# Nanobody designs against an MmcQ/YjbR family protein

The target is a bacterial DNA-binding protein of the MmcQ/YjbR family.

Target sequence: MRANDFRRIALRMTDAIEGAHMGHPDFRVNGRIFATLHPDNKYGMVKLTPDAQQKFVRENPSSFTPENGAWGRQGCTRVQLTAVDEDTLGEAMTLAWQDAVKKRAAGRSKIKRPASPRRPSRKR

Starting nanobody, numbered sequentially: QVQLQESGGGLVQAGGSLRLSCAASGNTFSIAIMGWYRQAPGKEREFVAGIDGDFKGYADSVKGRFTISRDNAKNTVYLQMNSLKPEDTAVYYCAALSIVDMLWYWGQGTQVTVSS

Computed backbone of the complex, before any changes:
Amino acid sequence: MRANDFRRIALRMTDAIEGAHMGHPDFRVNGRIFATLHPDNKYGMVKLTPDAQQKFVRENPSSFTPENGAWGRQGCTRVQLTAVDEDTLGEAMTLAWQDAVKKRAAGRSKIKRPASPRRPSRKR
Amino acid sequence: QVQLQESGGGLVQAGGSLRLSCAASGNTFSIAIMGWYRQAPGKEREFVAGIDGDFKGYADSVKGRFTISRDNAKNTVYLQMNSLKPEDTAVYYCAALSIVDMLWYWGQGTQVTVSS
């Protein structure tokens, strides 16, 4: 898969918006990052629970590896775009999105979200 | 939760230097990335520099002029700004990404004005 395929799959998640940090595209729901693209466009990242990460890495070792250090220990999971198929990435992306949605929005933070809420994903 | 406080902004002549500081407090153990963004009047906020462990990243417009550094003991990040240009005039914001909650936290900003 390519970086634009990853972006498309991330942005079809309900209320997902694209942002950036350190020149890296990121994908957010309710202010929480659930996925990113590496700047070289060869890798993506999905934020999984540690249990889901372990399963994906075990079952798909060519496509999923933990990120280095504390990132990996928190469930941040590197996606090899040249190896992953769309259905497997779609499953991982959905789980990452679900984990972010379960947590409360940062509504009491002084950080304002810049984008308006999007329509439900039916049209995507 | 993370709170960020910037300092060191001000007025400086073109070609001059300025050093910004950003002190983090609260759940500082959760901070993975710290960095600087800026917003000029009428423009969108843009990335300036960031630090993630030993890795440092810079916007092309500031490479070779700005240096980011981190003092882990003080939970403080610095931006050394050299060879300042009028185009660097902006409000500079400190930002931190918490790896635990995957949220960005922002400071209130500090004004940097570079006169001709």

All structures and mutation effects here are computed predictions, not measurements.

## Design 1: A32→L

What happens when A32 in the binder's CDR1 becomes the larger leucine?

Result: The design ranks worse than the parent sequence, meaning the best so far, and is set aside. Both side chains rest against target W71, but binder I99 now loses target A70, and binder M102 loses target C76. The added bulk may unsettle the nearby CDR3 loop.

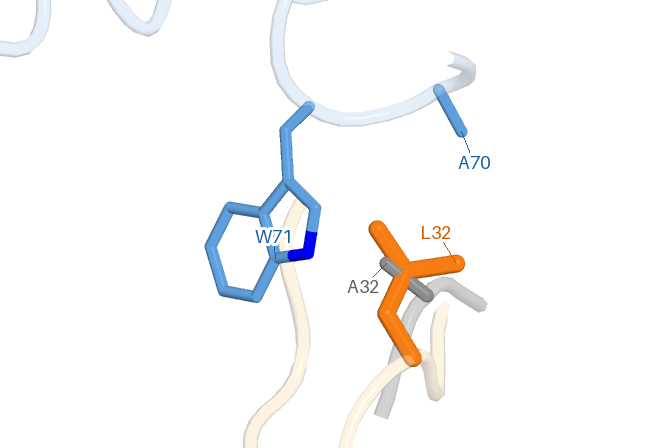
A32→L near target A70 and W71, with the old side chain gray, the new one orange and target residues blue. Dashes in these pictures mark polar contacts in a single prediction; the discussion ignores those that don't recur across predictions.

## Design 2: L97→I

How does isoleucine, an isomer of leucine, fare at binder position 97 in CDR3?

Result: It is predicted to bind worse and is dropped. Leucine lies against target I33 and W71, whereas isoleucine keeps I33 but trades W71 for H21. Binder W104 also picks up target R28. The new contacts apparently do not make up for leaving the W71 ring.

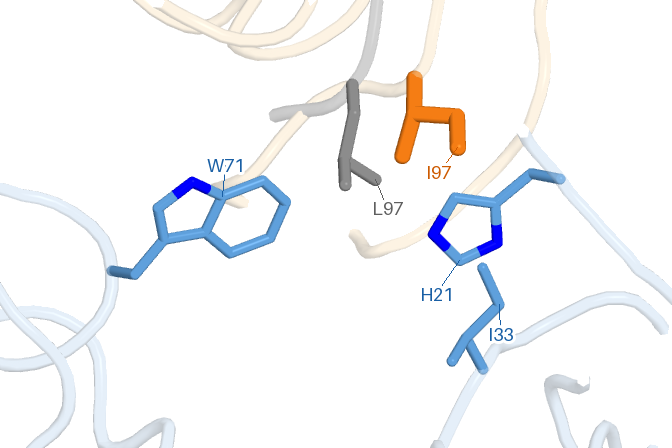
L97→I with target H21, I33 and W71.

## Design 3: G50→I

What does an isoleucine side chain do in place of G50 in the binder's CDR2?

Result: The calculation disfavors it, so glycine stays. Glycine only grazes target M22. Isoleucine makes fuller contact, but the binder shifts and its own I33 loses M22, suggesting that the new side chain displaces an existing partner.

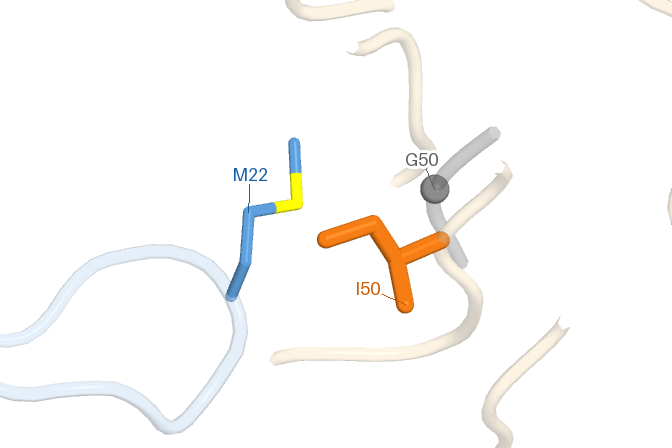
G50→I beside target M22.

## Design 4: L97→K

How does a positive charge fare at binder position 97?

Result: Lysine scores far below the parent sequence and is discarded. Leucine's contacts with target I33 and W71 give way to a complex that cannot be modelled reliably. Burying a charge between these largely nonpolar residues is probably costly.

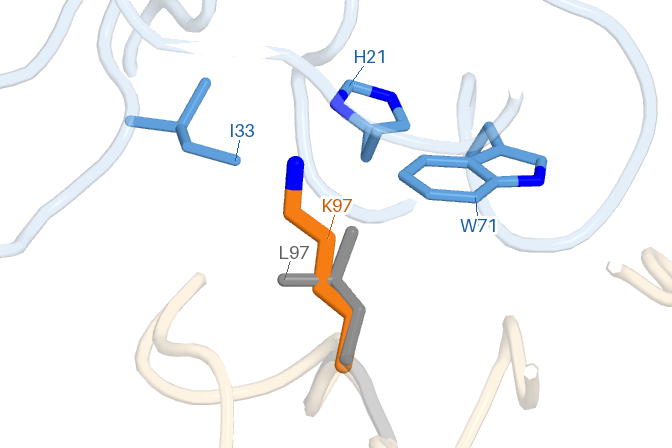
L97→K laid onto the parent sequence's pose, with target H21, I33 and W71.

## Design 5: I99→N

What follows when binder I99 in CDR3 becomes polar asparagine?

Result: The design ranks about level with the parent sequence, which is retained. Isoleucine touches target A70, W71 and Q74, while asparagine keeps only W71. That contact may be the most important of them, and a polar side chain of similar size can supply it.

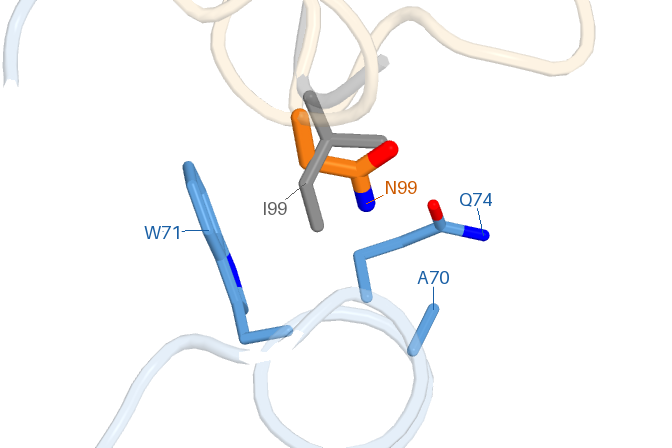
I99→N with target A70, W71 and Q74.

## Design 6: L103→E

What is the effect of glutamate at binder L103, also in CDR3?

Result: This is a predicted loss, and leucine stays. Leucine sits against target G31, R32 and A106. Glutamate holds on to R32 and forms a salt bridge with it, but gives up the others. Pairing the charges seems not to repay the lost packing.

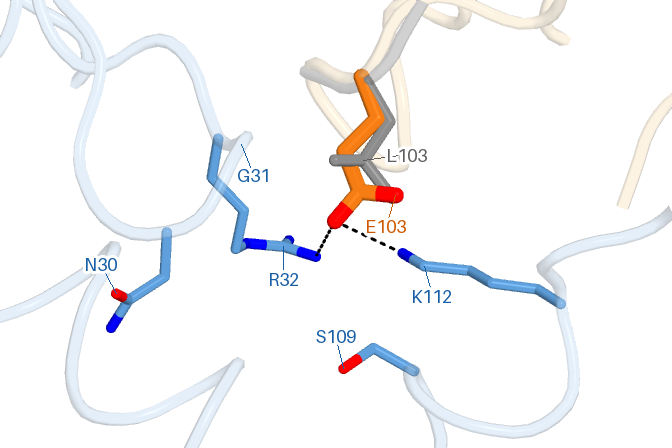
L103→E with the old binder laid onto the new pose, showing target N30, G31, R32, S109 and K112.

## Design 7: D101→G

What happens when binder D101 in CDR3 loses its side chain?

Result: The design ranks far worse and is dropped. The backbone hydrogen bond to target R32 is present before and after, so the contacts do not explain the fall. Aspartate may help shape the loop, or its negative charge may suit the neighboring arginine.

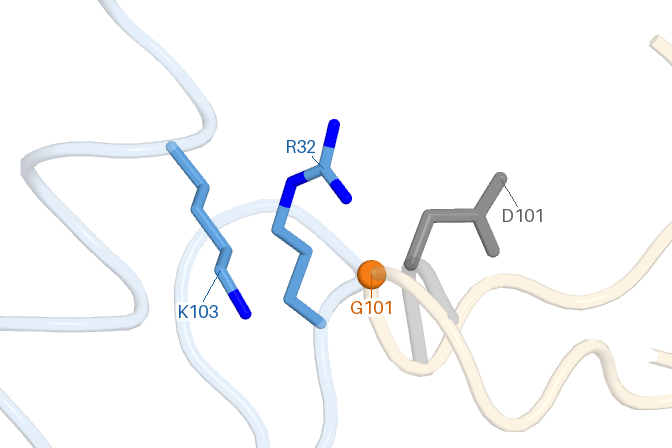
D101→G near target R32 and K103.

## Design 8: D52→K

What does reversing the charge at binder D52 in CDR2 do?

Result: Lysine is predicted to bind better, and this design becomes the parent sequence. Aspartate only brushes target M22 and W71, whereas lysine lies against both. Its long hydrocarbon stem probably reaches nonpolar surface that the short aspartate cannot, though the change of charge could also contribute.

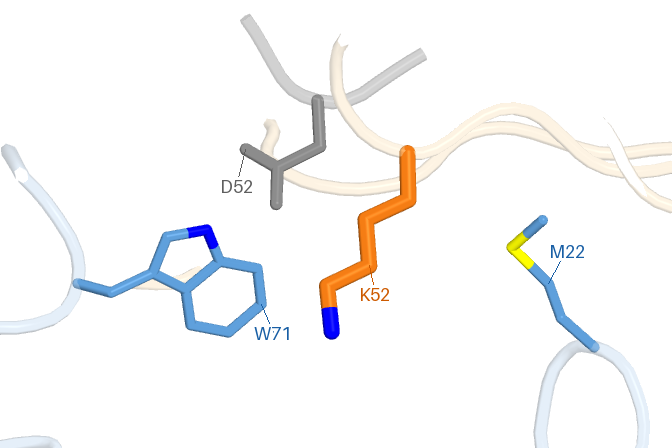
D52→K with target M22 and W71.

## Design 9: L103→A

How does the small alanine fare at binder position 103?

Result: The calculation strongly disfavors it, and it is not kept. In the current parent sequence, leucine contacts target G31, R32 and I111. Alanine retains only a glancing touch on G31, so a methyl group appears too short to cover this patch.

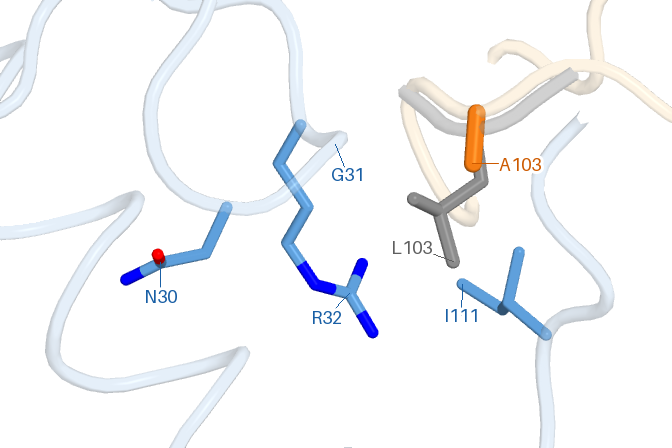
L103→A with target N30, G31, R32 and I111.

## Design 10: D101→A

What does alanine do in place of binder D101?

Result: It scores far below the parent sequence, so aspartate stays. The backbone hydrogen bond to target R32 again survives. In the binder's framework, Y37 gains a hydrogen bond to the backbone of target A20, and F47 gains target H21 and G23, while binder I99 loses target Q74.

These changes do not readily account for so large a drop. Since alanine and glycine fare alike, glycine's flexibility is unlikely to be the whole story, and the aspartate side chain itself seems to matter.

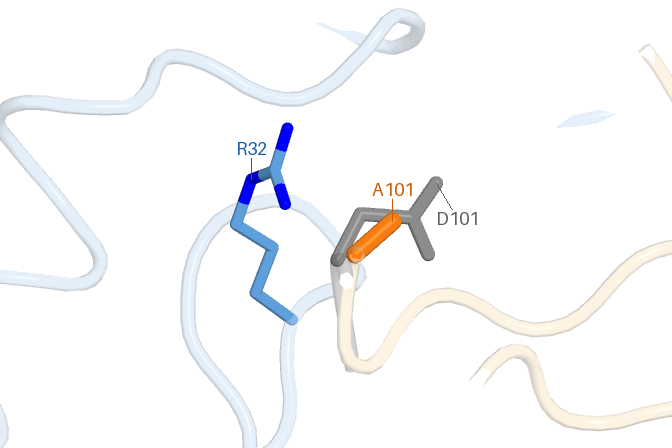
D101→A beside target R32.

## Design 11: M102→Q

What follows when binder M102 in CDR3 becomes glutamine, similar in length but polar?

Result: The predicted loss is large, and the mutation is discarded. Methionine makes a backbone-to-backbone hydrogen bond with target I33 and nestles against target I33, K47 and C76. With glutamine, the binder's placement becomes uncertain. The amide is probably a poor match for a site suited to a flexible, nonpolar side chain.

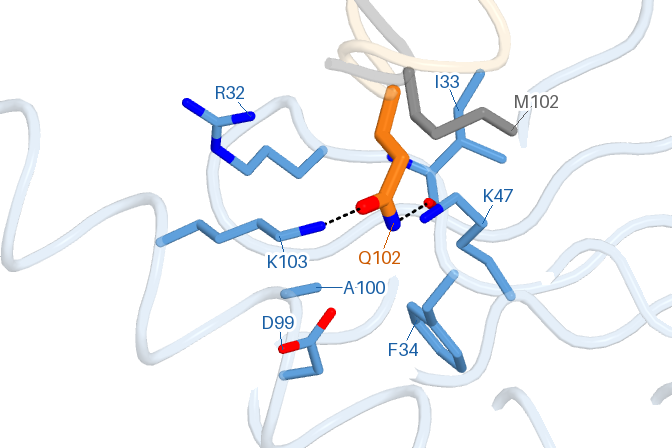
M102→Q with target R32, I33, F34, K47, D99, A100 and K103.

## Design 12: I99→S

How does serine fare at binder position 99?

Result: It ranks far worse and is dropped. Isoleucine covers target A70, W71 and Q74, but serine yields no dependable model of the complex. Polarity alone is an unlikely cause, because asparagine was tolerated in the earlier parent sequence. Serine may simply be too small to rest on W71.

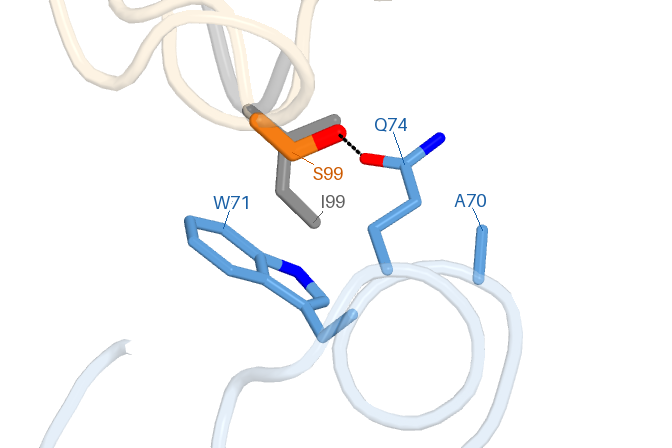
I99→S with target A70, W71 and Q74.

## Design 13: A32→G

What happens when binder A32 gives up its methyl group?

Result: The calculation favors glycine, which joins K52 in the new parent sequence. Alanine presses on target W71, while glycine only skims it, and the binder shifts position. Together with the predicted loss for leucine, this suggests that leaving room here lets the rest of the interface settle.

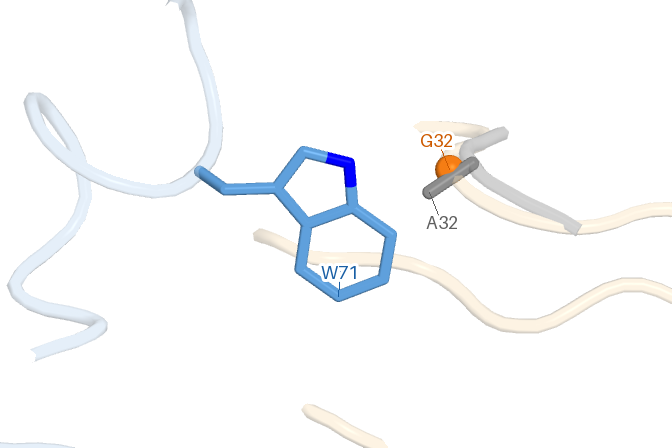
A32→G beside target W71.

## Design 14: L103→N

What does asparagine, close to leucine in shape, do at binder position 103?

Result: It is predicted to bind far worse and is not carried forward. Leucine now contacts target G31 and R32. Asparagine keeps only R32, and the binder moves. A similar outline apparently cannot stand in for leucine's nonpolar surface.

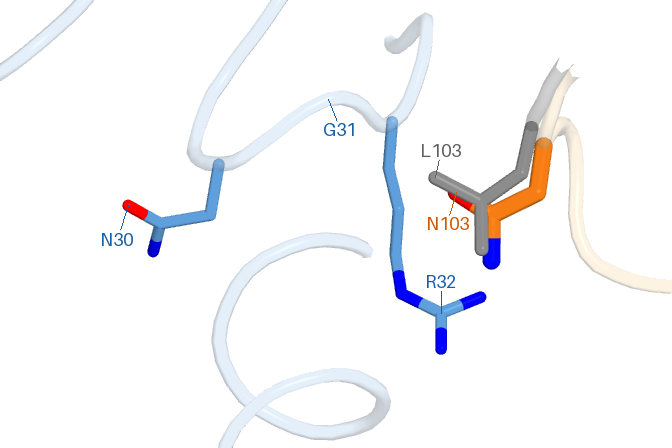
L103→N with target N30, G31 and R32.

## Design 15: L103→I

How does isoleucine, equally large and nonpolar, compare with binder L103?

Result: It scores below the parent sequence, so leucine remains. Contact with target R32 persists, but target G31 is lost and the binding orientation changes. Isoleucine branches closer to the backbone, which suggests that shape matters here as well as hydrophobicity.

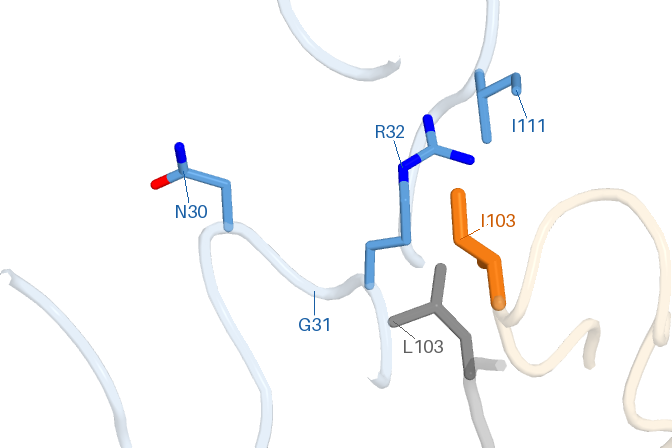
L103→I with target N30, G31, R32 and I111.

## Design 16: G50→L

What is the effect of leucine at binder position 50?

Result: The design ranks worse and is set aside. As with isoleucine, glycine's faint touch on target M22 becomes a firm contact and the binder shifts. Both outcomes suggest that bulk here interferes with the way the binder sits around M22.

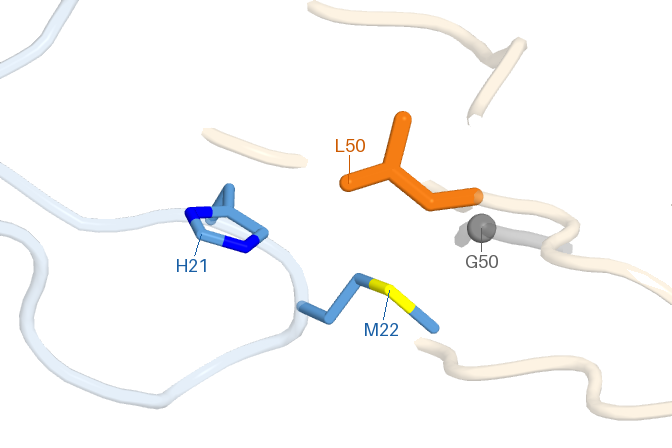
G50→L near target H21 and M22.

## Design 17: W104→F

What follows when binder W104 in CDR3 becomes the smaller aromatic phenylalanine?

Result: This is a predicted gain, and F104 joins G32 and K52 in the parent sequence. Tryptophan contacts only target H21. With the binder repositioned, phenylalanine reaches target H21, R28 and I33. The compact ring probably fits among these residues more easily than the broad indole.

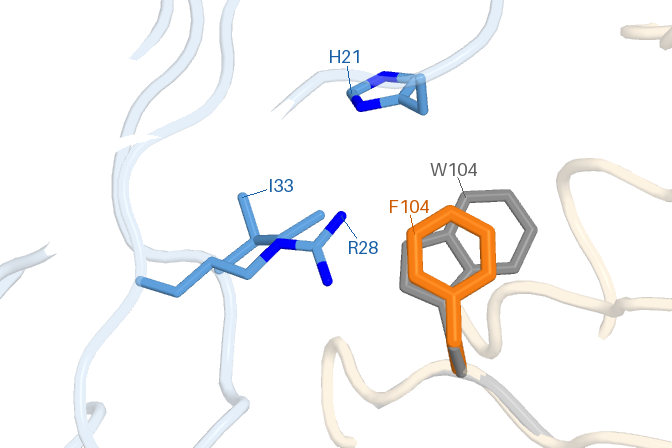
W104→F with target H21, R28 and I33.

## Design 18: L103→T

How does threonine fare at binder position 103?

Result: The calculation disfavors it, and leucine is retained. Leucine's contacts with target G31 and R32 both fade to a light touch, and the binder shifts. Threonine is shorter and partly polar, so it probably covers this surface less well.

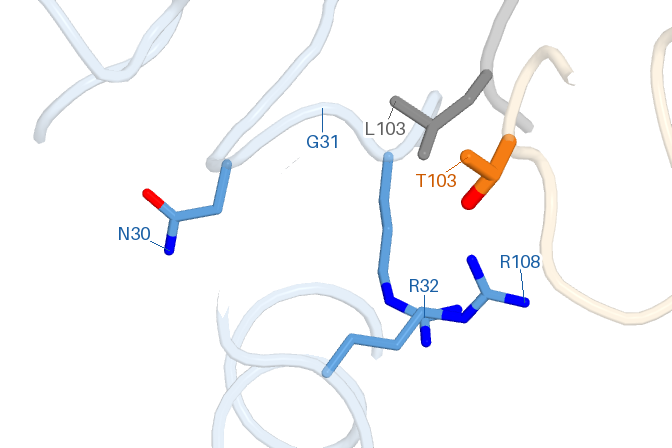
L103→T with target N30, G31, R32 and R108.

## Design 19: I51→E

What does a negative charge do at binder I51 in CDR2?

Result: The ranking is essentially unchanged, and the parent sequence stands. Isoleucine and glutamate both make only marginal contact with target M22, so this side chain appears to contribute little to the interface.

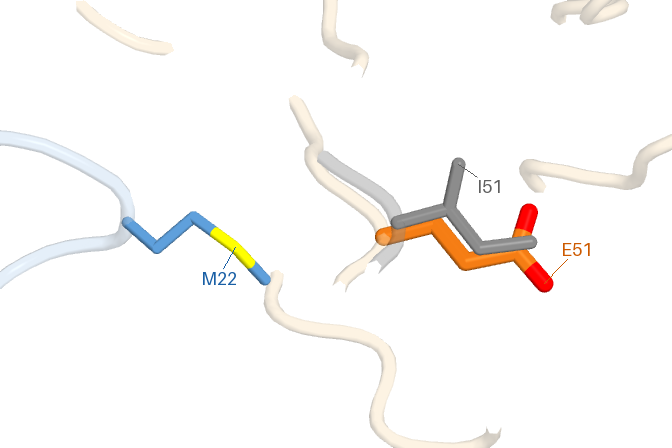
I51→E near target M22.

## The best design

The best design carries D52→K, A32→G and W104→F. It ranks far better than the starting nanobody, and its interface is predicted with confidence.

Final sequence: QVQLQESGGGLVQAGGSLRLSCAASGNTFSIGIMGWYRQAPGKEREFVAGIKGDFKGYADSVKGRFTISRDNAKNTVYLQMNSLKPEDTAVYYCAALSIVDMLFYWGQGTQVTVSS

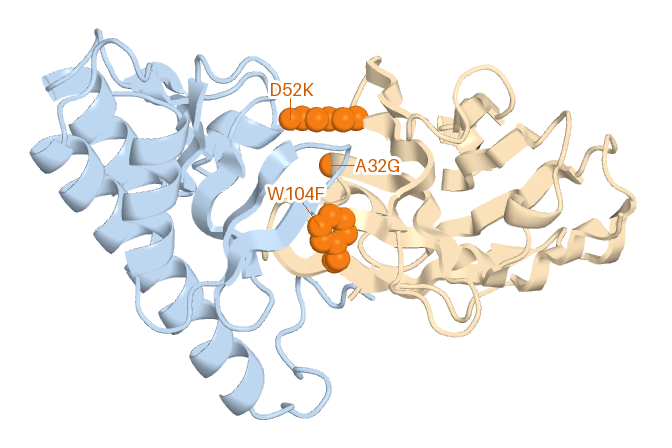
The whole final complex, with the target pale blue, the binder pale orange and the side chains that differ from the start as orange spheres.

## What this target wants from a binder

The predictions favor an interface carried largely by CDR3. Binder L97 spans target I33 and W71, and M102 both hydrogen-bonds to the backbone of target I33 and packs against I33, K47 and C76. Binder L103 covers target G31 and R32, and outranks every replacement tried. Position 101 favors aspartate, although its hydrogen bond to target R32 comes from the backbone. Position 99 appears to need enough side chain to rest on target W71, as isoleucine or asparagine does. Position 104 favors a compact aromatic ring against target H21, R28 and I33.

Outside CDR3, the calculation favors a long lysine at binder position 52, reaching target M22 and W71, and glycine at positions 32 and 50. Binder I33 also contacts target M22 and W71, while binder F47 and F55 contact M22, but these three positions remain untested.

The predictions argue against bulk at binder positions 32 and 50, a positive charge at 97, a polar amide at 102 or 103, and very small side chains at 99, 101 or 103. They also disfavor swapping leucine for isoleucine at 97 or 103. A new contact, even a salt bridge, is no guarantee of a predicted gain when existing packing is lost.